A proline in an exposed loop marks this site on the target, a bacterial cupin 2 barrel protein. Two helices of an 86-residue minibinder meet around its ring.

Target sequence: MNTLPQTNQSHHHTLSFSSMERRHFLSATAAIGFFSGIGLPTLLAQPTSGDPLKPFYLPPVEPLQPGPAGLNTRTRVRQTQTNGQFSCVEFAVAPKKMGPAPHLHKELDELMYVVEGTISVMVGEEVYVVQAGGWHLRPRGIVHTFWNATDKPAVGIDCYFQQPFEDYLEASIHTIPETARTRGLPMNSPEVQTMYQDLRQKFGMVSFPEKRQPLIDKYGLKA

Starting binder: MTLAEEMREVLSRIKDNMSESTFRELEDTFMTIVEEHPDPESEEELEEFLEEVREEQTFFALMTGDPSIIVDEDDVREAAEEYMSR

A model of the two together, with the target as the first chain:
Amino acid sequence: MNTLPQTNQSHHHTLSFSSMERRHFLSATAAIGFFSGIGLPTLLAQPTSGDPLKPFYLPPVEPLQPGPAGLNTRTRVRQTQTNGQFSCVEFAVAPKKMGPAPHLHKELDELMYVVEGTISVMVGEEVYVVQAGGWHLRPRGIVHTFWNATDKPAVGIDCYFQQPFEDYLEASIHTIPETARTRGLPMNSPEVQTMYQDLRQKFGMVSFPEKRQPLIDKYGLKA
Amino acid sequence: MTLAEEMREVLSRIKDNMSESTFRELEDTFMTIVEEHPDPESEEELEEFLEEVREEQTFFALMTGDPSIIVDEDDVREAAEEYMSR
């Protein structure tokens, strides 16, 4: 019997999804239990941070492909590995593919680096054509989206600051659908819609779905 | 019916939930998955097919921001099982 290379795939233990759902109900008040005495000592004087980061190395893997839906992501570095400082997620976008509906993040800053191909990024009213080797910052509070207007796939890296957005992606793609299936809920049910609304609220996302189709039409993109 | 034909029939049930361009891209997504899993013959192969359908539909729904466009997984399973029973 072959040992499967399944350790890299989703049907292996997606523990982060489950952990993220439970942490959704954890309150920030857990940290308050470190206060002592009558007054509130400054939290700054009693750090609870962990040890210094440990170095690690991730060997090369096969280039990410966009997949049948035309958009794919692969987490490389999680914020739990960096004491919450940043994370890194690879992305791949099919030729001529429109990205997500225009949206903003209240807390998340995103730094993009394009490894291969070209990505168009709209931030506010400005469109940037980010070629391979290029960098682009999508700051919090500004409506943005992206698309691949070219006939070649594009591959890049998003670095996430302030929020573990990899957990949002994992919850959206894996955890919520698995929860719905286990509970026998249709994906179009009000209960599932509420789960996605709660996820967006937790991550401070505001979406403008009606703004997606005009971009598809303007740039001749695949929906 | 082929697996591709079974999936097109399932997709036809939700065609009116979205624009024609969105439906065309969802259909193309399913056909690509079928090409990758053309003839499931075991429970394990069926589950691999269904897992990819679930994941790829979810990526598609993430982009549109509308989970209601996701095909019911029970309908996809039933159609695939119908194909396998022939």

That proline, Pro68, touches the binder's Thr29, Thr32 and Ile33 in helix 2 and Glu56 in helix 3. Helix 3 continues across target Ile173 and sets its own Met63 among target Ala69, Leu71, Lys97 and Gly99. All structures and outcomes here are computed, not measured, with each effect judged by comparing predicted interfaces. Each design is made from the best so far, called the parent.

## Design 1: E56Y and T58M

Grafting E56Y and T58M onto the parent greatly loosens its predicted grip. Tyr56 loses the glutamate's hydrogen bond to the target's Ala69 backbone and its contact with Pro68, and helix 2 loses contacts with the same loop. Met58 keeps the threonine's partners and adds target Met187, so position 56 is the likelier cause.

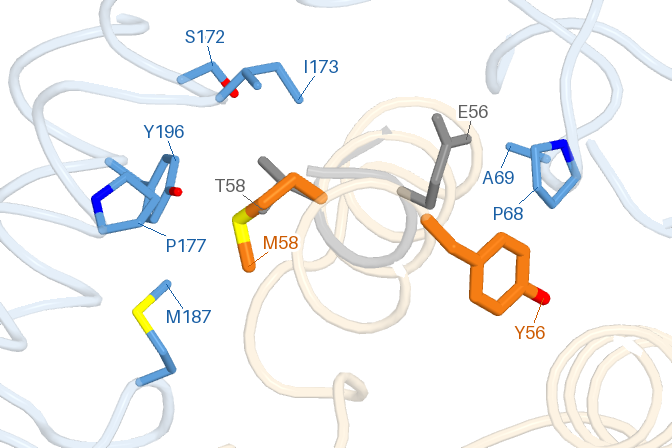
T58M and E56Y, with old side chains gray and new ones orange, near target Pro68, Ala69, Ile173 and Met187 in blue. Throughout, dashed lines are the polar contacts of just the one model drawn; the text follows the consensus of the predictions, so the two can differ.

## Design 2: S21T and E52D

The S21T/E52D form of the binder is predicted to grip about as tightly as the parent. Thr21 grazes target Gln213 and Ala223 as serine did, while the shorter Asp52 gives up only a marginal contact with target Pro68.

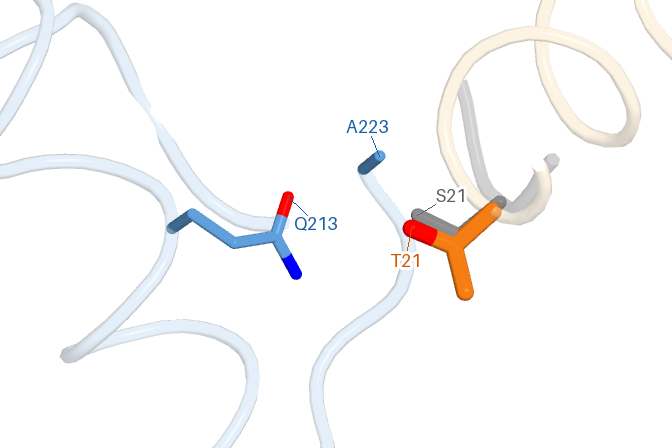
S21T beside target Gln213 and Ala223.

## Design 3: I33V and M63Q

When I33V and M63Q are introduced, predicted binding is greatly weakened. The variant cannot be placed reliably, so its contacts are unknown. Polar glutamine may suit the methionine's partly hydrophobic niche poorly, although shortening Ile33 could also cost packing against target Pro68.

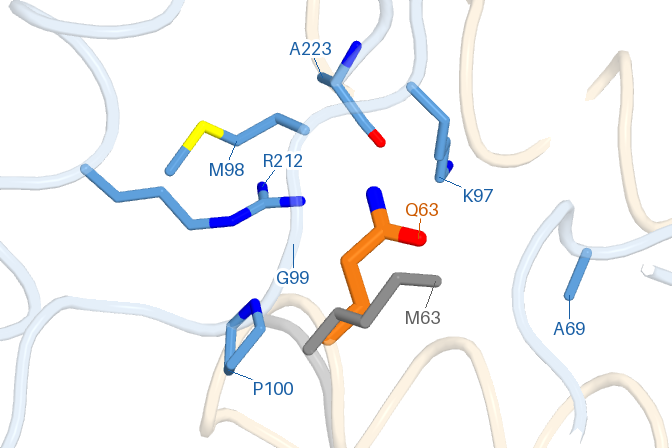
M63Q, overlaid on the parent's pose, with target Ala69, Lys97, Gly99 and Arg212.

## Design 4: E51D and T58I

With E51D and T58I, the modelled complex stays about as strong as before. Position 51 has no steady partner either way, and Ile58, branched like threonine, still meets target Ile173 and Pro177. Binder Glu55 loses contact with target His174 at no evident net cost.

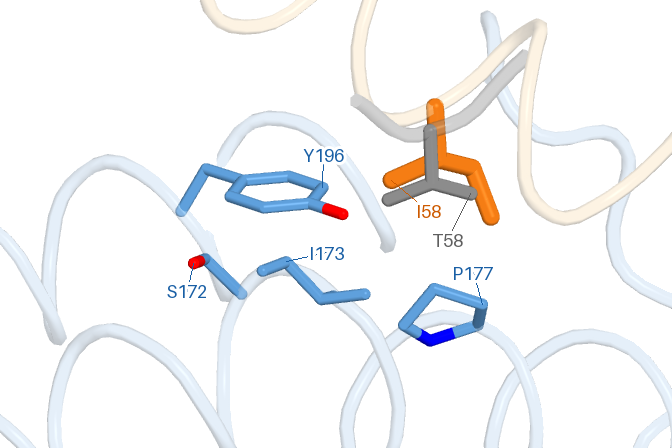
T58I beside target Ile173 and Pro177.

## Design 5: T29V and E41D

Grafting T29V and E41D onto the parent leaves its predicted grip essentially unchanged. Val29 still rests against target Pro68 and Ala69 but lacks the hydroxyl that bonded to the proline's backbone. That bond may be dispensable, or offset by new salt bridges from binder Glu25 to target Lys97 and Arg212. Loop position 41 stays outside the interface.

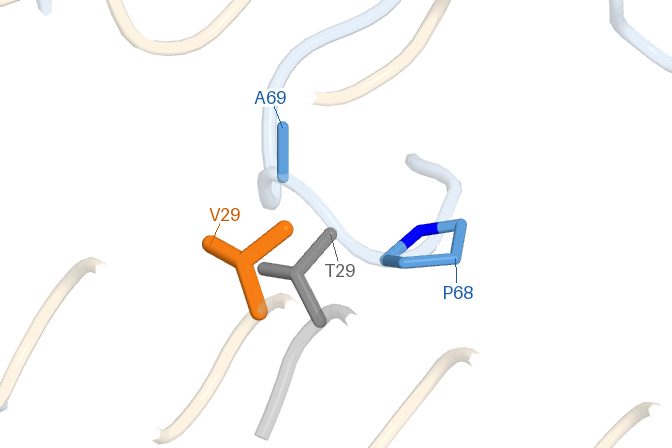
T29V beside target Pro68 and Ala69.

## Design 6: M63K and I70L

The M63K/I70L form is expected to grip far less tightly. No dependable arrangement emerges. Lysine brings a charge where methionine lay against target Ala69 and Leu71, a plausible penalty, but I70L also alters the loop residue that met target Met187.

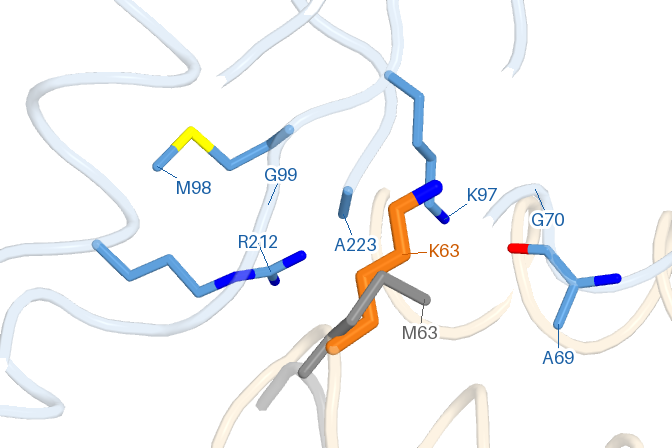
M63K, overlaid on the parent's pose, with target Ala69, Lys97 and Arg212.

## Design 7: T29Q and S68H

When T29Q and S68H enter the parent, computed binding is much weaker. Gln29 keeps its packing but loses the bond to the target's Pro68 backbone. The binder's His68 forms a hydrogen bond to target Gln193, where serine only brushed Asn188. Since valine at 29 lost the same backbone bond without net harm, these contacts do not explain the drop.

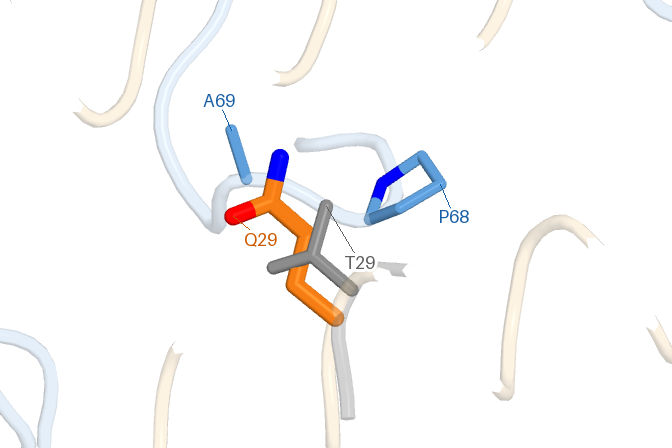
T29Q beside target Pro68 and Ala69.

## Design 8: R54Q and E56F

Owing to R54Q and E56F, the modelled complex weakens sharply. Gln54 removes a positive charge near target Arg181 but gives up packing against it and Pro177. Phe56 cannot reproduce the glutamate's bond to the target's Ala69 backbone, and helix 2 loses the same contacts as in design 1. The repetition suggests that an aromatic ring at 56 unsettles the fit around the proline.

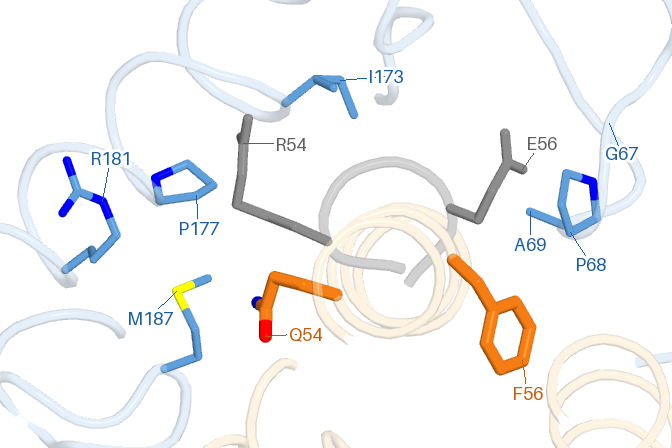
E56F and R54Q with target Pro68, Ala69, Pro177 and Arg181.

## Design 9: E25I and T64W

Grafting E25I and T64W onto the parent severely loosens its predicted grip, and the binder's placement becomes uncertain. In the parent, Glu25 lies against target Lys222 and Ala223, while Thr64 skims target Ala101, Pro209 and Arg212. Tryptophan may be too bulky there, or isoleucine ill suited to a charged neighbourhood.

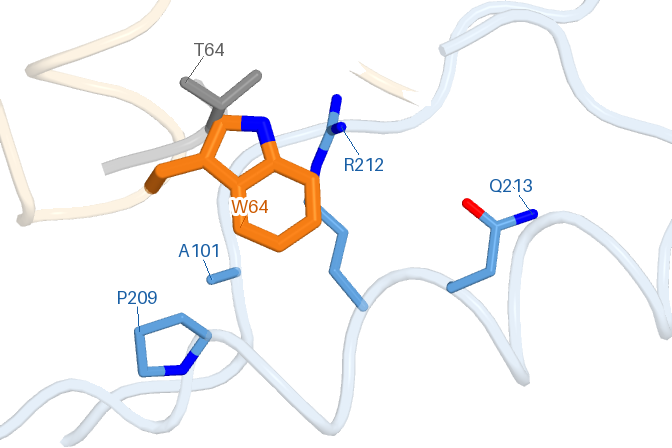
T64W with target Ala101, Pro209 and Arg212.

## Design 10: S21A and L62F

The S21A/L62F form is predicted to hold the target about as tightly as the parent. Ala21 remains peripheral. Phe62 keeps the leucine's contact with target Ile173 and adds Leu71, Leu169 and Ser172, so a ring appears to fit, though the wider contact brings no net gain.

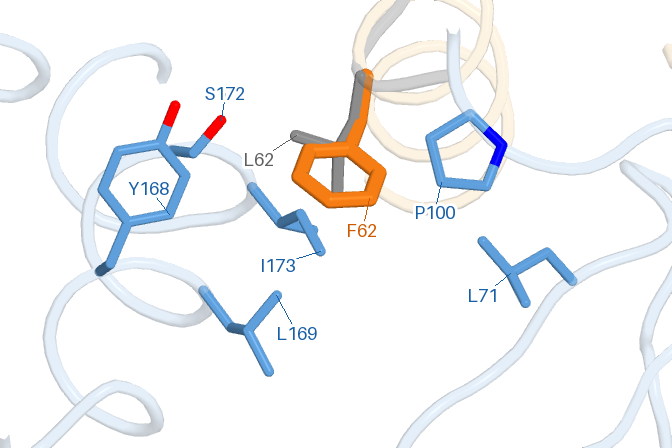
L62F with target Leu71, Leu169, Ser172 and Ile173.

## Design 11: S21T and E73F

When S21T and E73F are introduced, predicted binding is left essentially unchanged. Thr21 only grazes target Ala223. In helix 4, position 73 trades a salt bridge with target Arg181 for nonpolar contact with Met187, apparently an even exchange.

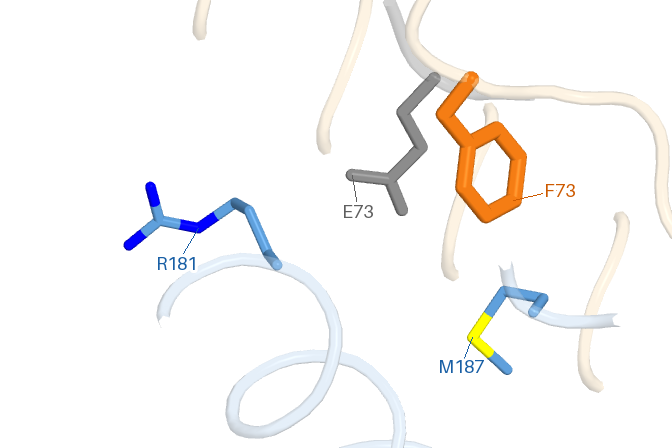
E73F with target Arg181 and Met187.

## Design 12: T32V and E55Q

With T32V and E55Q, the computed complex holds much as before. Val32 still meets target Pro68, and Gln55 still meets target His174. Both mutations preserve shape, which seems to matter more here than the hydroxyl or the charge.

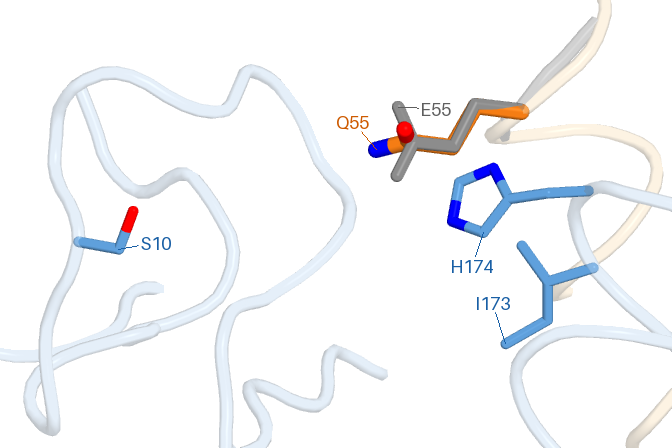
E55Q beside target Ile173 and His174.

## Design 13: E51Y and F60Y

Adding E51Y and F60Y to the parent greatly loosens its expected grip. The new contacts cannot be assigned with confidence. Glu51 had no steady partner and Phe60 only skirted target Ala69, Lys97 and Ala223, so the old contacts offer little explanation.

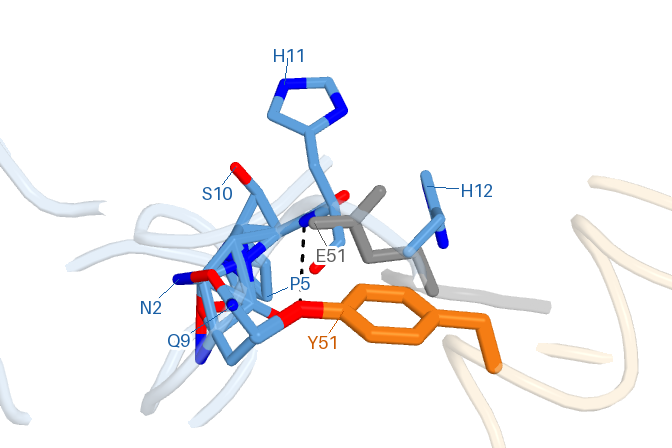
E51Y with target Gln9, Ser10, His11 and His12.

## Design 14: F59S and S68D

The F59S/S68D form is predicted to grip far less tightly, and finds no reliable seat on the target. Small, polar serine probably cannot replace a ring that covered target Leu71, Asn72 and Ile173. The new charge at binder position 68, previously in light contact with target Asn188, may also contribute.

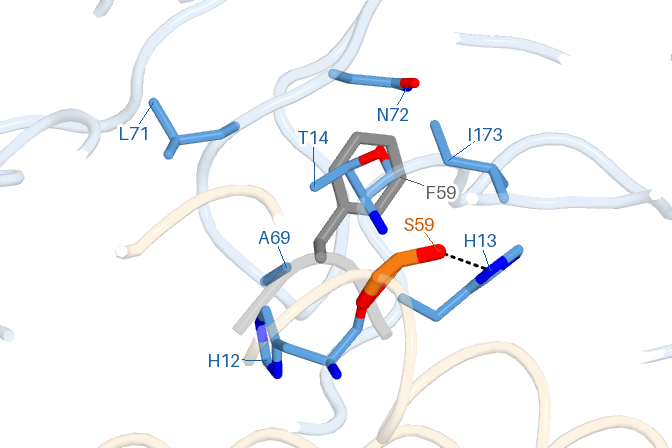
F59S with target Ala69, Leu71, Asn72 and Ile173.

## Design 15: E25S and T64V

When E25S and T64V are introduced, predicted binding is improved, and this design becomes the parent. Ser25 gives up the glutamate's contact with target Lys222 but stays against Ala223 and gains a hydrogen bond to its backbone. Val64 skims target Ala101, Pro209 and Arg212 just as threonine did. The new bond is a plausible source of the gain, though neither mutation is tested alone.

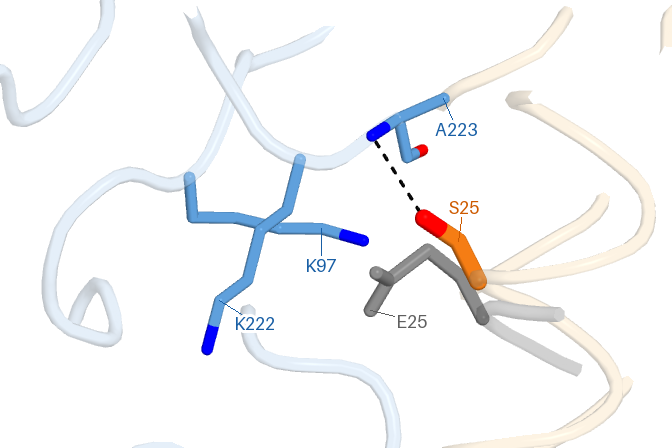
E25S with target Lys97, Lys222 and Ala223.

## Design 16: H37L and E51Y

Owing to H37L and E51Y, the modelled complex becomes much weaker than its new parent. Loop position 37 stays clear of the target, while position 51 now brushes target Leu26. The binder shifts, losing hydrogen bonds from its Ser21 to target Gln213 and from its Thr29 to target Pro68. Both designs carrying E51Y fare badly whereas aspartate is tolerated, which casts suspicion on the tyrosine.

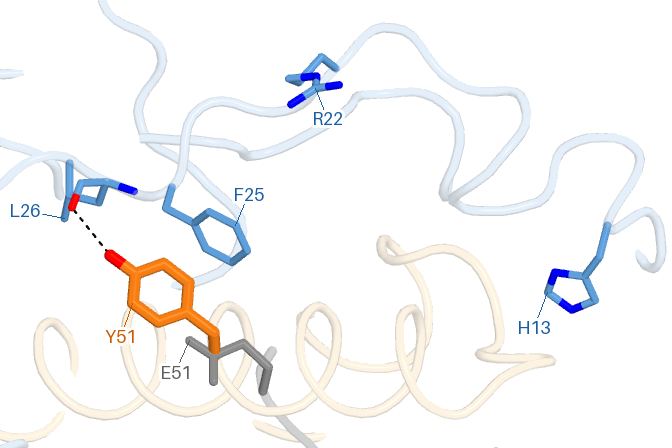
E51Y with target His13, Arg22, Phe25 and Leu26.

## Design 17: E36Q and F59I

Grafting E36Q and F59I onto the parent improves its predicted grip, and both are kept. Gln36, like glutamate, only grazes target Pro68. Ile59 retains target Ile173 and exchanges Leu71 and Asn72 for Ala69. Nearby, binder Leu62 gains target Ser172 and takes over Tyr196 from binder Pro67. A compact hydrophobic residue at 59 may let helix 3 settle better, though E36Q could share the credit.

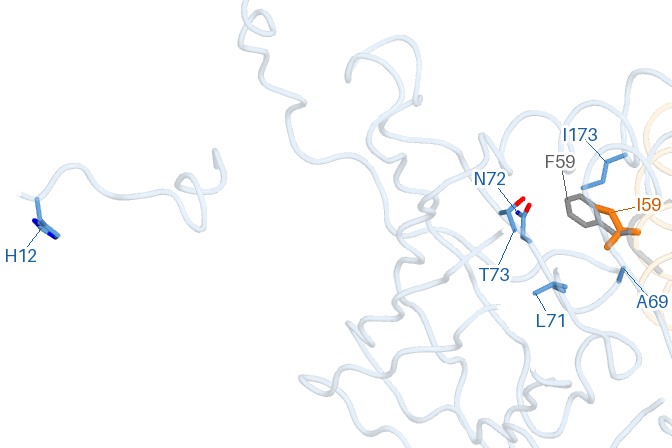
F59I with target Ala69, Leu71, Asn72 and Ile173.

## What the target asks of a binder

Design 17 is the best overall. It carries E25S, E36Q, F59I and T64V, and is predicted to bind far better than the starting binder, with a confidently modelled interface.

Final binder: MTLAEEMREVLSRIKDNMSESTFRSLEDTFMTIVEQHPDPESEEELEEFLEEVREEQTIFALMVGDPSIIVDEDDVREAAEEYMSR

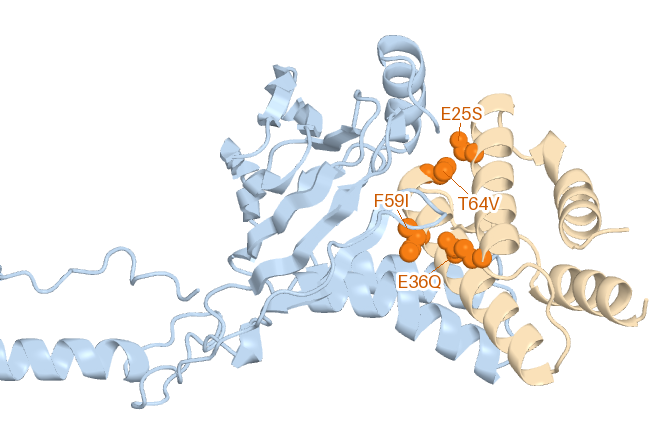
The final complex, with the target pale blue, the binder pale orange and side chains that differ from the start as orange spheres.

Because the mutations come in pairs, the preferences of single positions are inferences. The predictions favor enclosing target Pro68 with compact, branched residues at binder positions 29, 32 and 33, while Glu56 bonds to the target's Ala69 backbone. Along helix 3 they favor hydrophobic side chains: isoleucine at 59 and leucine or phenylalanine at 62 against target Ile173, and methionine at 63, whose backbone also bonds to target Ala101 and Arg212. At the rim they favor serine at 25, bonded to the target's Ala223 backbone, together with valine at 64.

Binder positions 21, 55 and 73 tolerate the substitutions tried, and 58 accepts isoleucine. The predictions disfavor designs with aromatic rings at 51, 56 or 64, serine at 59, or glutamine or lysine in place of Met63.